The most distinctive feature of this site is a tyrosine set among glutamates: an aromatic ring on a strand-built, largely acidic surface, with small hydrophobic patches on either side and a few basic residues toward one edge. The target is [ribosomal protein bS18]-alanine N-acetyltransferase from Vagococcus penaei, possibly one domain of it. The binder is an antibody Fv.

Target sequence: MRLAVDLFDLSQSAFLASGSPWTESQFTESFANHQLFYILFYDEQSVVQGYICCQWVLDEAELLLIAVHPELRGQSIASRLIQQAREYLMKQKVIQFYLEVRASNQSAQMVYLKNQFQIVGERKNYYHQPKETAIIMATKLQEE

Starting heavy and light chains: VH: DVQLQESGPGLVKPSQSLSLTCTVTGYPITYKGYWNWIRQFPGNELEWMGYIDYDGDIDYNPSLKSRISITRDTSKNQFFLQLNPVTTEDTATYYCARSYFAGLPFKYWGQGTLVTVSA VL: DIKMTQSPSLMSASPGEKVTMTCSASSSVIVVYWYQQKPRSSPKPWIYLTSNLASGVPARFSGSGSGTSYSLTISSMEAEDAATYYCQQGTDDLVTFGAGTKLEIK

Modelled complex:
């Protein structure tokens, strides 16, 4: 599927040190997964320059991947994608929204903190290549 | 609509093995989630025992690590607890429960099953 | 292991009284969760992330705290609030619970 190639190529650019966290086939498989959804950011030429992928399970959700083309960083595109995902999930009556992020990824953590996520825990040796602690973050989507 | 139900013998003799089954309906155990065993002693104290997650990875409470085994059968949508050997101090109500991540609260619980360890 | 100590173990309150119970951690934790348990029932999540009420929890409940010291407060006791309350931490992989506070109606 062309979109899977586009997301993979974007991810190769956005994650320069490690490359894309998913393979092209994993992006393809994700489109058949009923629990996943994407929100895409397109430029004026209709080229995908950002995306967020979330999982929605029961009344809980997880931010799985977010990427913005490096040349478009600093324009609040990641925050905009997160807010759009929050609005979609709130309409679906989802209550809790989670994510996990490398402890060393301070830049991403700052974006999440600015978007109403808070740190709630750690998982040692969760990530591989290299091994690293995951920081678990959460936000409440609706007043209960 | 996810439901969890514990089953197994309610009476076990000391030095033998305790074996329980959690049957999950309405949600595949291979989908996102952590499948936990938690027990409650007669004095009402709660103890997290361990989990098997959606990928089949396990983690155990260090206090139980030499005696506990958690496994699953994805074709039956079930996961299992084995505690061997047991003493009378293992008498408790045993619950299975689901959490989204390790360390997060347990939102979905079974009804619990009382296991008495007695000669 | 982070030990969670709840106080008091047993307390009583009349309708309308303010109730406060505490949960102390042996070392700093990031957040605490609270459960309500009534007889013959499994524990129910009551407060998430230290202060966020679970769905259906009355507004008279509140949670607060940081570091090693946390509390659950009921601004005005009602008969239905009689239950045992547990705190939980899960900052790392090991989940630990407090021993519970049993709250009775006078």
């Amino acid at each position: 599927m062309r979109l899977a190639v586009d997301l993979f190529d974007l991810s190769q650019s956005a994650f320069l040190a490690s490359g894309s966290p998913w393979t092209e086939s994993q992006f393809t498989e994700s489109f058949a997964n009923h629990q996943l959804f994407y929100i895409l950011f397109y430029d004026e030429q209709s080229v995908v320059q950002g995306y967020i992928c979330c999982q929605w399970v029961l009344d809980e959700a997880e931010l799985l991947l977010i990427a913005v083309h490096p040349e478009l960083r600093g324009q609040s595109i990641a925050s905009r994608l997160i807010q759009q995902a929050r609005e979609y999930l709130m309409k679906q009556k989802v209550i809790q929204f989670y994510l996990e992020v490398r402890a060393s990824n301070q830049s991403a953590q700052m974006v999440y903190l600015k978007n109403q996520f808070q740190i709630v825990g750690e998982r040692k040796n969760y990530y591989h290549q290299p091994k690293e602690t995951a920081i678990i973050m959460a936000t409440k989507l609706q007043e209960e | 609509d996810v439901q969890l139900q514990e089953s197994g013998p309610g009476l076990v003799k000391p030095s033998q093995s305790l074996s329980l089954t959690c049957t999950v309906t309405g949600y595949p155990i291979t989908y996102k989630g952590y499948w936990n065993w938690i027990r409650q002693f007669p004095g009402n104290e709660l103890e997290w025992m361990g989990y098997i997650d959606y990928d089949g990875d396990i983690d155990y409470n260090p206090s139980l690590k030499s005696r506990i085994s958690i496994t699953r059968d994805t074709s039956k949508n079930q996961f299992f607890l084995q505690l061997n050997p047991v003493t009378t101090e293992d008498t408790a109500t045993y619950y299975c429960a689901r959490s989204y991540f390790a360390g997060l609260p347990f939102k979905y619980w079974g009804q619990g099953t009382l296991v008495t360890v007695s000669a | 292991d982070i030990k969670m100590t709840q106080s008091p173990s047993l307390m009583s309150a009349s309708p309308g009284e303010k109730v406060t119970m505490t949960c102390s951690a042996s070392s700093s934790v990031i957040v605490v969760y609270w459960y309500q348990q009534k007889p013959r029932s499994s524990p129910k999540p009551w407060i998430y992330l230290t202060s966020n009420l679970a769905s259906g929890v009355p507004a008279r409940f509140s949670g607060s705290g940081s570091g090693t010291s946390y509390s659950l407060t009921i601004s005005s006791m009602e008969a239905e609030d009689a239950a045992t309350y547990y705190c939980q931490q899960g900052t790392d992989d090991l989940v630990t619970f407090g021993a519970g506070t049993k709250l009775e109606i006078k």

Binder residues carry the prefix H: or L: and are numbered sequentially along each chain; residues without a prefix belong to the target. All structures and outcomes described here are computed, and no experiment has confirmed them.

In the starting model, H:Tyr100 and H:Phe101, both in CDR-H3, covered Tyr98 and its neighbors Glu60, Glu62, Glu100 and Ile136. H:Arg98 and H:Lys32 formed salt bridges with Glu60 and Glu62, and H:Tyr27 lay against Val57 and Leu58. The light chain covered the strand around Val120 and reached Lys140 and Arg123.

## Trial 1

The substitution was H:proline 28 to serine, in CDR-H1. The proline had no steady contact with the target. The variant was predicted to perform about the same as the parent sequence, which was kept. The serine made no steady contact either, in keeping with the flat result.

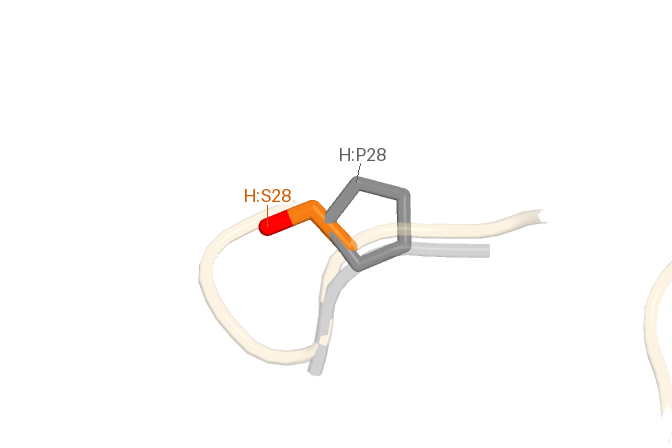
H:proline 28 to serine, with the old side chain in gray, the new one in orange and no target residue (blue in these views) close enough to be drawn. Throughout, dashed lines are the polar contacts of just the one model drawn; a bond that most other predictions lack is treated as absent in the text.

## Trial 2

Four substitutions came together: H:isoleucine 58 to threonine, H:phenylalanine 101 to glycine, H:proline 105 to aspartate and L:aspartate 93 to asparagine. H:Phe101 had packed against Glu62, Tyr98, Glu100 and Ile136, and L:Asp93 had paired with Arg123; the other two touched nothing steadily. The set underperformed the parent sequence in silico, and the parent was retained. H:Gly101 made no steady contact, while L:Asn93 still lay against Arg123 without the salt bridge. Losing the aromatic side chain at H:101 probably contributed, though the trial cannot separate the four.

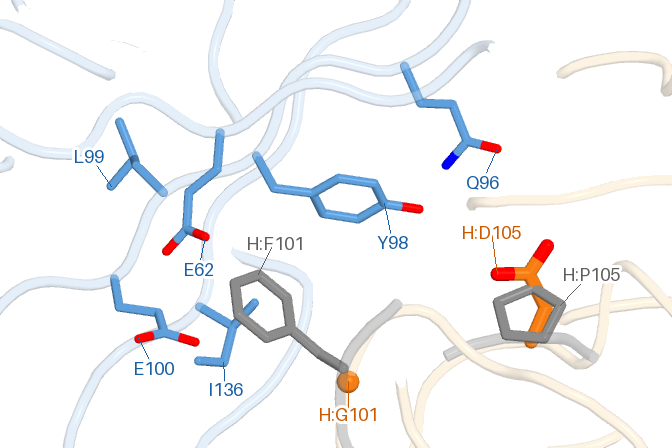
H:phenylalanine 101 to glycine and H:proline 105 to aspartate, near target residues Glu62, Tyr98, Glu100 and Ile136.

## Trial 3

This trial combined H:tyrosine 27 to tryptophan, H:phenylalanine 101 to glutamate and H:tyrosine 108 to alanine. H:Tyr27 had packed on Val57 and Leu58, H:Phe101 on the Tyr98 cluster, and H:Tyr108 on Leu58. Together they were predicted to destabilize the complex, so the parent sequence stood. The modelled pose shifted. H:Trp27 kept its contacts and added Glu60, H:Ala108 touched nothing steadily, and H:Glu101 formed a salt bridge with Arg123 but sat close to Glu100. That like charge is a plausible cost, unproven within a set of three.

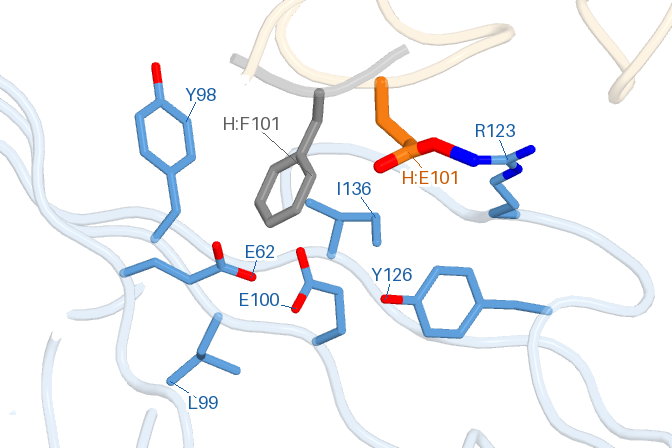
H:phenylalanine 101 to glutamate, near target residues Glu62, Tyr98, Glu100, Arg123 and Ile136.

## Trial 4

The substitutions were H:leucine 104 to phenylalanine, L:leucine 94 to tyrosine and L:valine 95 to threonine. H:Leu104, in CDR-H3, had packed on Tyr98; the two CDR-L3 residues had no steady contact. The set outperformed the parent sequence in silico, and all three changes were carried forward. H:Phe104 reached Ile136 as well as Tyr98, while the new light-chain residues still made no steady contact and a backbone hydrogen bond between L:Thr91 and Glu122 was lost. The larger hydrophobic contact may have helped, but the gain belongs to the set.

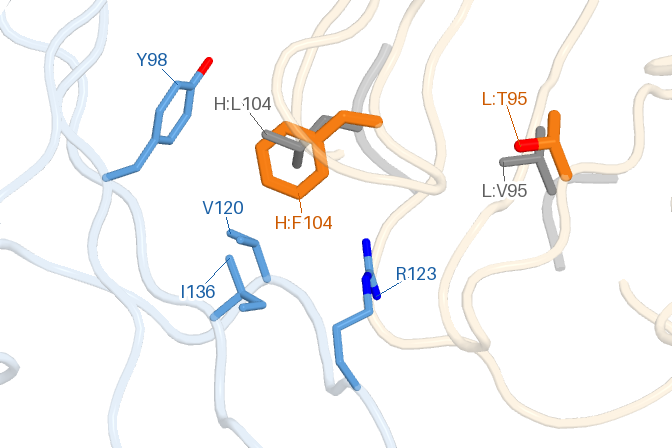
H:leucine 104 to phenylalanine and L:valine 95 to threonine, near target residues Tyr98, Val120, Arg123 and Ile136.

## Trial 5

L:isoleucine 30 to methionine was tried alone, in CDR-L1. The isoleucine had packed along Ile119, Val120, Gly121 and Glu122. The change was predicted to destabilize the complex, and the parent sequence was kept. L:Met30 held only Val120 and Gly121, so the smaller contact with the strand is the likely reason.

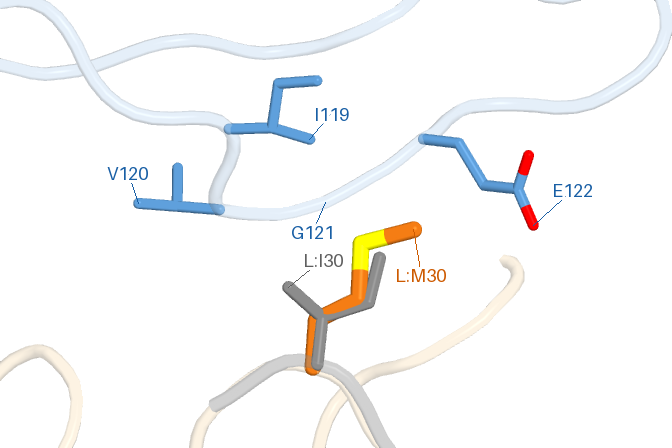
L:isoleucine 30 to methionine, near target residues Ile119, Val120, Gly121 and Glu122.

## Trial 6

Three CDR-H3 substitutions were combined: H:arginine 98 to leucine, H:tyrosine 100 to glutamate and H:phenylalanine 104 to isoleucine. The arginine had paired with Glu60; the tyrosine had packed on Val57, Glu60, Glu62 and Tyr98, with a hydrogen bond to Glu62; the phenylalanine had covered Tyr98 and Ile136. The variant fell far below the parent sequence in silico and was dropped. The binder could not be placed reliably, so no new contacts can be described. Removing a positive charge and adding a negative one beside glutamates would be expected to hurt, though the shares are unknown.

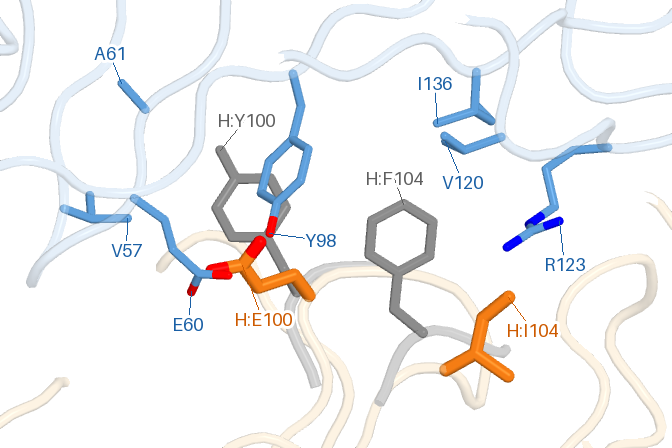
H:tyrosine 100 to glutamate and H:phenylalanine 104 to isoleucine, laid onto the earlier design's pose near target residues Val57, Glu60, Tyr98 and Ile136.

## Trial 7

Four substitutions were made: H:phenylalanine 104 to leucine, L:leucine 49 to serine, L:leucine 53 to glycine and L:threonine 95 to valine. H:Phe104 had packed on Tyr98 and Ile136, L:Leu49 on Val120, and L:Leu53 had used its backbone to hydrogen-bond Lys140; L:Thr95 was idle. The set was predicted to stabilize the complex relative to the parent sequence, and all four were adopted. H:Leu104 kept both contacts, L:Gly53 kept its backbone bond, and L:Ser49 hydrogen-bonded Gln118. Elsewhere, L:Tyr33 gained a hydrogen bond to the backbone of Val120. A polar serine facing a polar glutamine is a reasonable partial explanation.

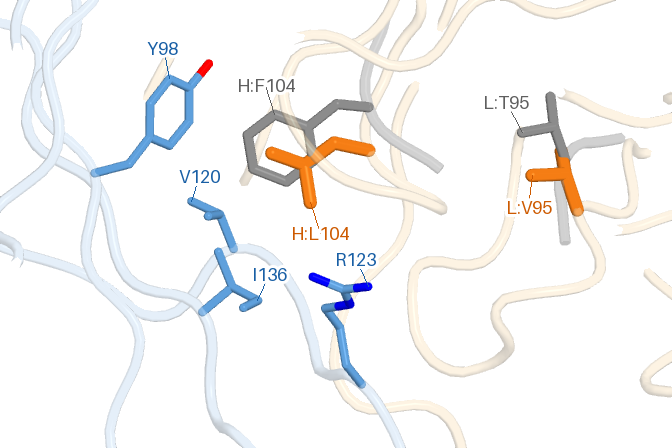
H:phenylalanine 104 to leucine and L:threonine 95 to valine, near target residues Tyr98, Val120, Arg123 and Ile136.

## Trial 8

The trial joined H:leucine 104 to valine, L:serine 51 to threonine and L:asparagine 52 to glutamine. H:Leu104 had packed on Tyr98 and Ile136, L:Ser51 had hydrogen-bonded Gln118, and L:Asn52 had made only marginal contacts. The variant underperformed in silico, leaving the parent sequence in place. H:Val104 and L:Thr51 scarcely reached their old partners, while L:Gln52 packed on Lys140. The shorter hydrophobic side chain at H:104 may have cost contact, but the substitutions were not separated.

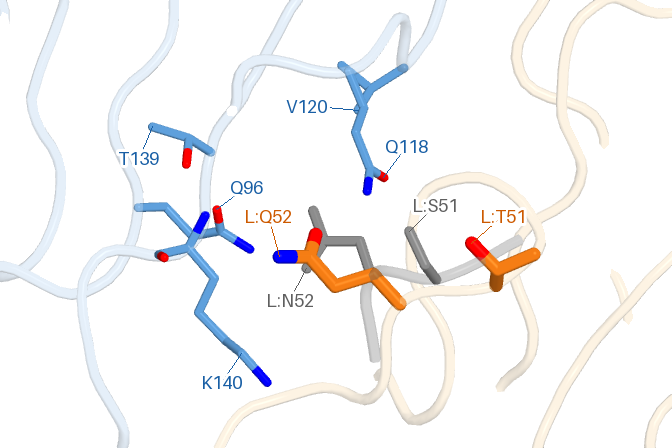
L:asparagine 52 to glutamine and L:serine 51 to threonine, near target residues Gln118, Val120 and Lys140.

## Trial 9

Here H:tyrosine 27 to valine, H:tyrosine 100 to arginine, L:isoleucine 30 to alanine and L:threonine 50 to serine were combined. H:Tyr27 had packed on Val57 and Leu58, H:Tyr100 on Glu60, Glu62 and Tyr98, and L:Ile30 on Ile119, Gly121 and Glu122; L:Thr50 had no steady contact. The complex was predicted to be strongly destabilized, and the parent sequence remained. H:Arg100 gained salt bridges with Glu60 and Glu62, yet H:Val27 kept only Leu58 and L:Ala30 only Glu122. Lost hydrophobic contact at those two positions may have outweighed the new charge pairs.

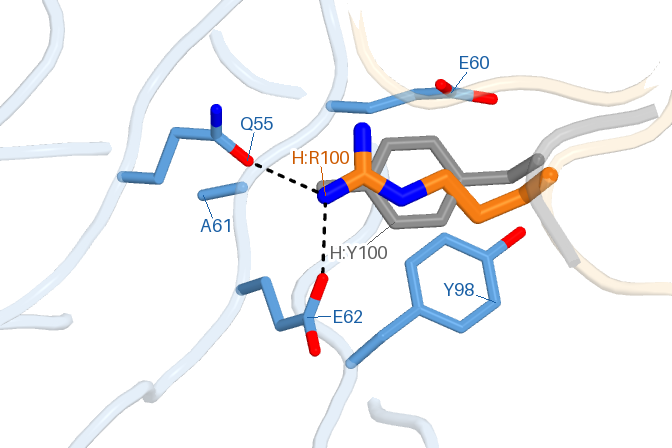
H:tyrosine 100 to arginine, near target residues Gln55, Glu60, Glu62 and Tyr98.

## Trial 10

The set was H:phenylalanine 101 to tyrosine, H:leucine 104 to alanine, L:asparagine 52 to glutamine and L:threonine 91 to valine. H:Phe101 and H:Leu104 had both packed on Tyr98 and Ile136, the former also on Glu62 and Glu100; L:Thr91 had packed on Glu122, and L:Asn52 was marginal. The variant was predicted to destabilize the complex and was not carried forward. H:Tyr101 kept every contact and added hydrogen bonds to Glu62 and Glu100, but H:Ala104 and L:Val91 made no steady contact. The small alanine probably left the Tyr98 patch less covered.

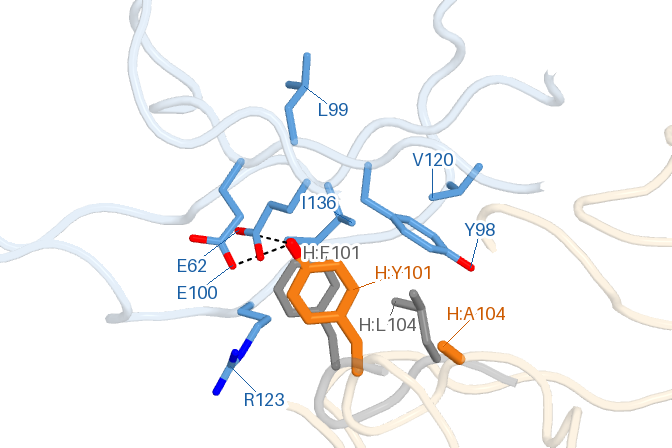
H:phenylalanine 101 to tyrosine and H:leucine 104 to alanine, near target residues Glu62, Tyr98, Glu100 and Ile136.

## Trial 11

L:glycine 53 to leucine was made alone, restoring the starting residue in CDR-L2. The glycine's backbone had hydrogen-bonded Lys140. The change outperformed the parent sequence in silico and became part of it. L:Leu53 itself made only marginal contact with Lys140. Around it, L:Ser55 gained a hydrogen bond to Lys140 and L:Thr91 packed on Lys124, while L:Ser49 exchanged its bond to Gln118 for packing on Val120. The leucine's own contacts do not explain the gain.

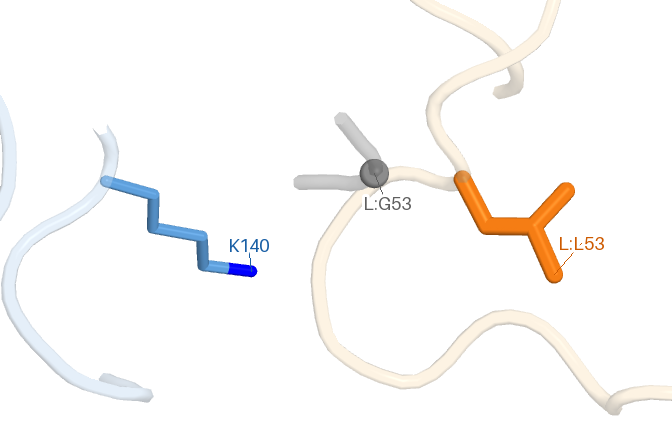
L:glycine 53 to leucine, near target residue Lys140.

## Trial 12

H:tyrosine 27 to aspartate was tested alone. The tyrosine had packed on Val57 and Leu58. The variant was predicted to destabilize the complex severely, and the parent sequence was retained. H:Asp27 kept Leu58 but lost Val57; a small, charged side chain is probably a poor match for this hydrophobic patch.

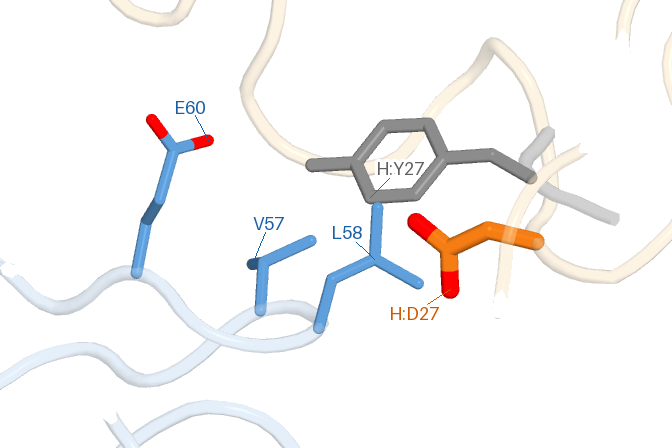
H:tyrosine 27 to aspartate, near target residues Val57, Leu58 and Glu60.

## Trial 13

H:leucine 104 to glycine was also a single substitution. The leucine had packed on Tyr98, Val120 and Ile136. The variant underperformed in silico, so the leucine stayed. H:Gly104 made no steady contact, and H:Phe101 lost its packing on Glu62 and Glu100. The missing hydrophobic side chain is the likely cause.

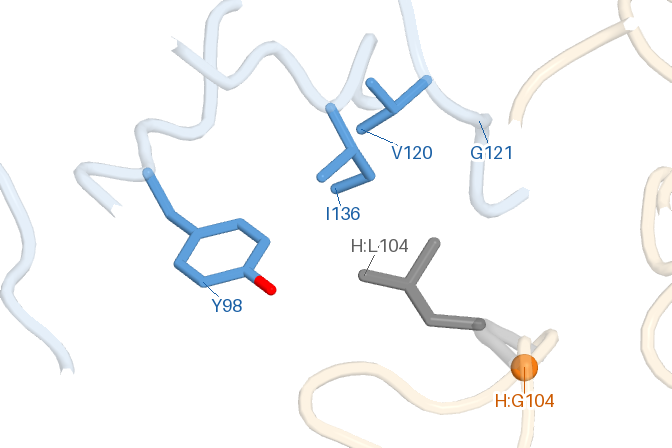
H:leucine 104 to glycine, near target residues Tyr98, Val120 and Ile136.

## Trial 14

The substitutions were H:tyrosine 27 to tryptophan, H:tyrosine 100 to phenylalanine, L:serine 55 to lysine and L:aspartate 93 to glutamine. H:Tyr27 had packed on Val57 and Leu58; H:Tyr100 had packed on Glu60, Glu62 and Tyr98 and hydrogen-bonded Glu62; L:Ser55 had hydrogen-bonded Lys140 and Glu143; L:Asp93 was marginal. The set fell far short of the parent sequence in silico and was set aside. H:Trp27 and H:Phe100 still packed well, but the bond to Glu62 was gone and L:Lys55 touched nothing steadily. Lost polar contacts may account for part of the drop.

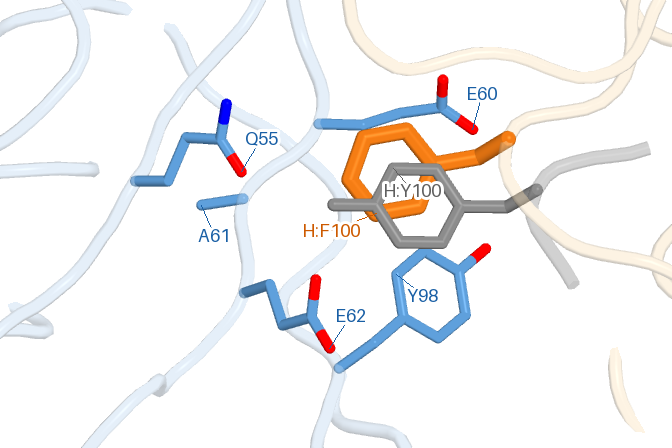
H:tyrosine 100 to phenylalanine, near target residues Glu60, Ala61, Glu62 and Tyr98.

## The best design

The parent sequence after Trial 11 was the overall best, with a large predicted improvement over the start. Only two differences remained: L:leucine 49 to serine and L:leucine 94 to tyrosine.

Final heavy and light chains: VH: DVQLQESGPGLVKPSQSLSLTCTVTGYPITYKGYWNWIRQFPGNELEWMGYIDYDGDIDYNPSLKSRISITRDTSKNQFFLQLNPVTTEDTATYYCARSYFAGLPFKYWGQGTLVTVSA VL: DIKMTQSPSLMSASPGEKVTMTCSASSSVIVVYWYQQKPRSSPKPWIYSTSNLASGVPARFSGSGSGTSYSLTISSMEAEDAATYYCQQGTDDYVTFGAGTKLEIK

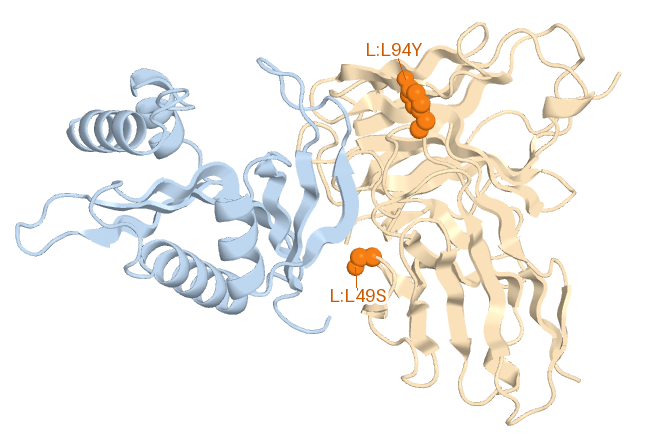
The whole final complex, with the target in pale blue, the binder in pale orange and the side chains that differ from the start as orange spheres.

## What this target wants from a binder

The predictions favor a hydrophobic and aromatic center in CDR-H3. H:104 wants a leucine-sized or larger hydrophobic side chain on Tyr98 and Ile136: glycine alone was worse, and sets carrying valine, alanine or isoleucine also lost. H:101 is best left as phenylalanine, since sets with glycine, glutamate or tyrosine all fell short. H:100 favors tyrosine, which pairs ring packing with a hydrogen bond to Glu62; glutamate, arginine and phenylalanine appeared only in heavily losing sets, so their individual costs are uncertain.

H:27 favors tyrosine against Val57 and Leu58. Aspartate alone was severely unfavorable, while tryptophan and valine were tested only in combination. On the light chain, L:30 favors isoleucine along the Ile119 to Glu122 strand, and L:53 favors leucine over glycine in the later background, for reasons the contacts leave open. L:49 tolerates serine, and L:55 appears to suit a small polar residue near Lys140 and Glu143.

The acidic surface favors keeping H:Lys32 and H:Arg98 opposite Glu62 and Glu60, although neither was tested alone. What to avoid is new negative charge near those glutamates, loss of side-chain bulk around Tyr98, and the assumption that an added salt bridge will repay lost packing.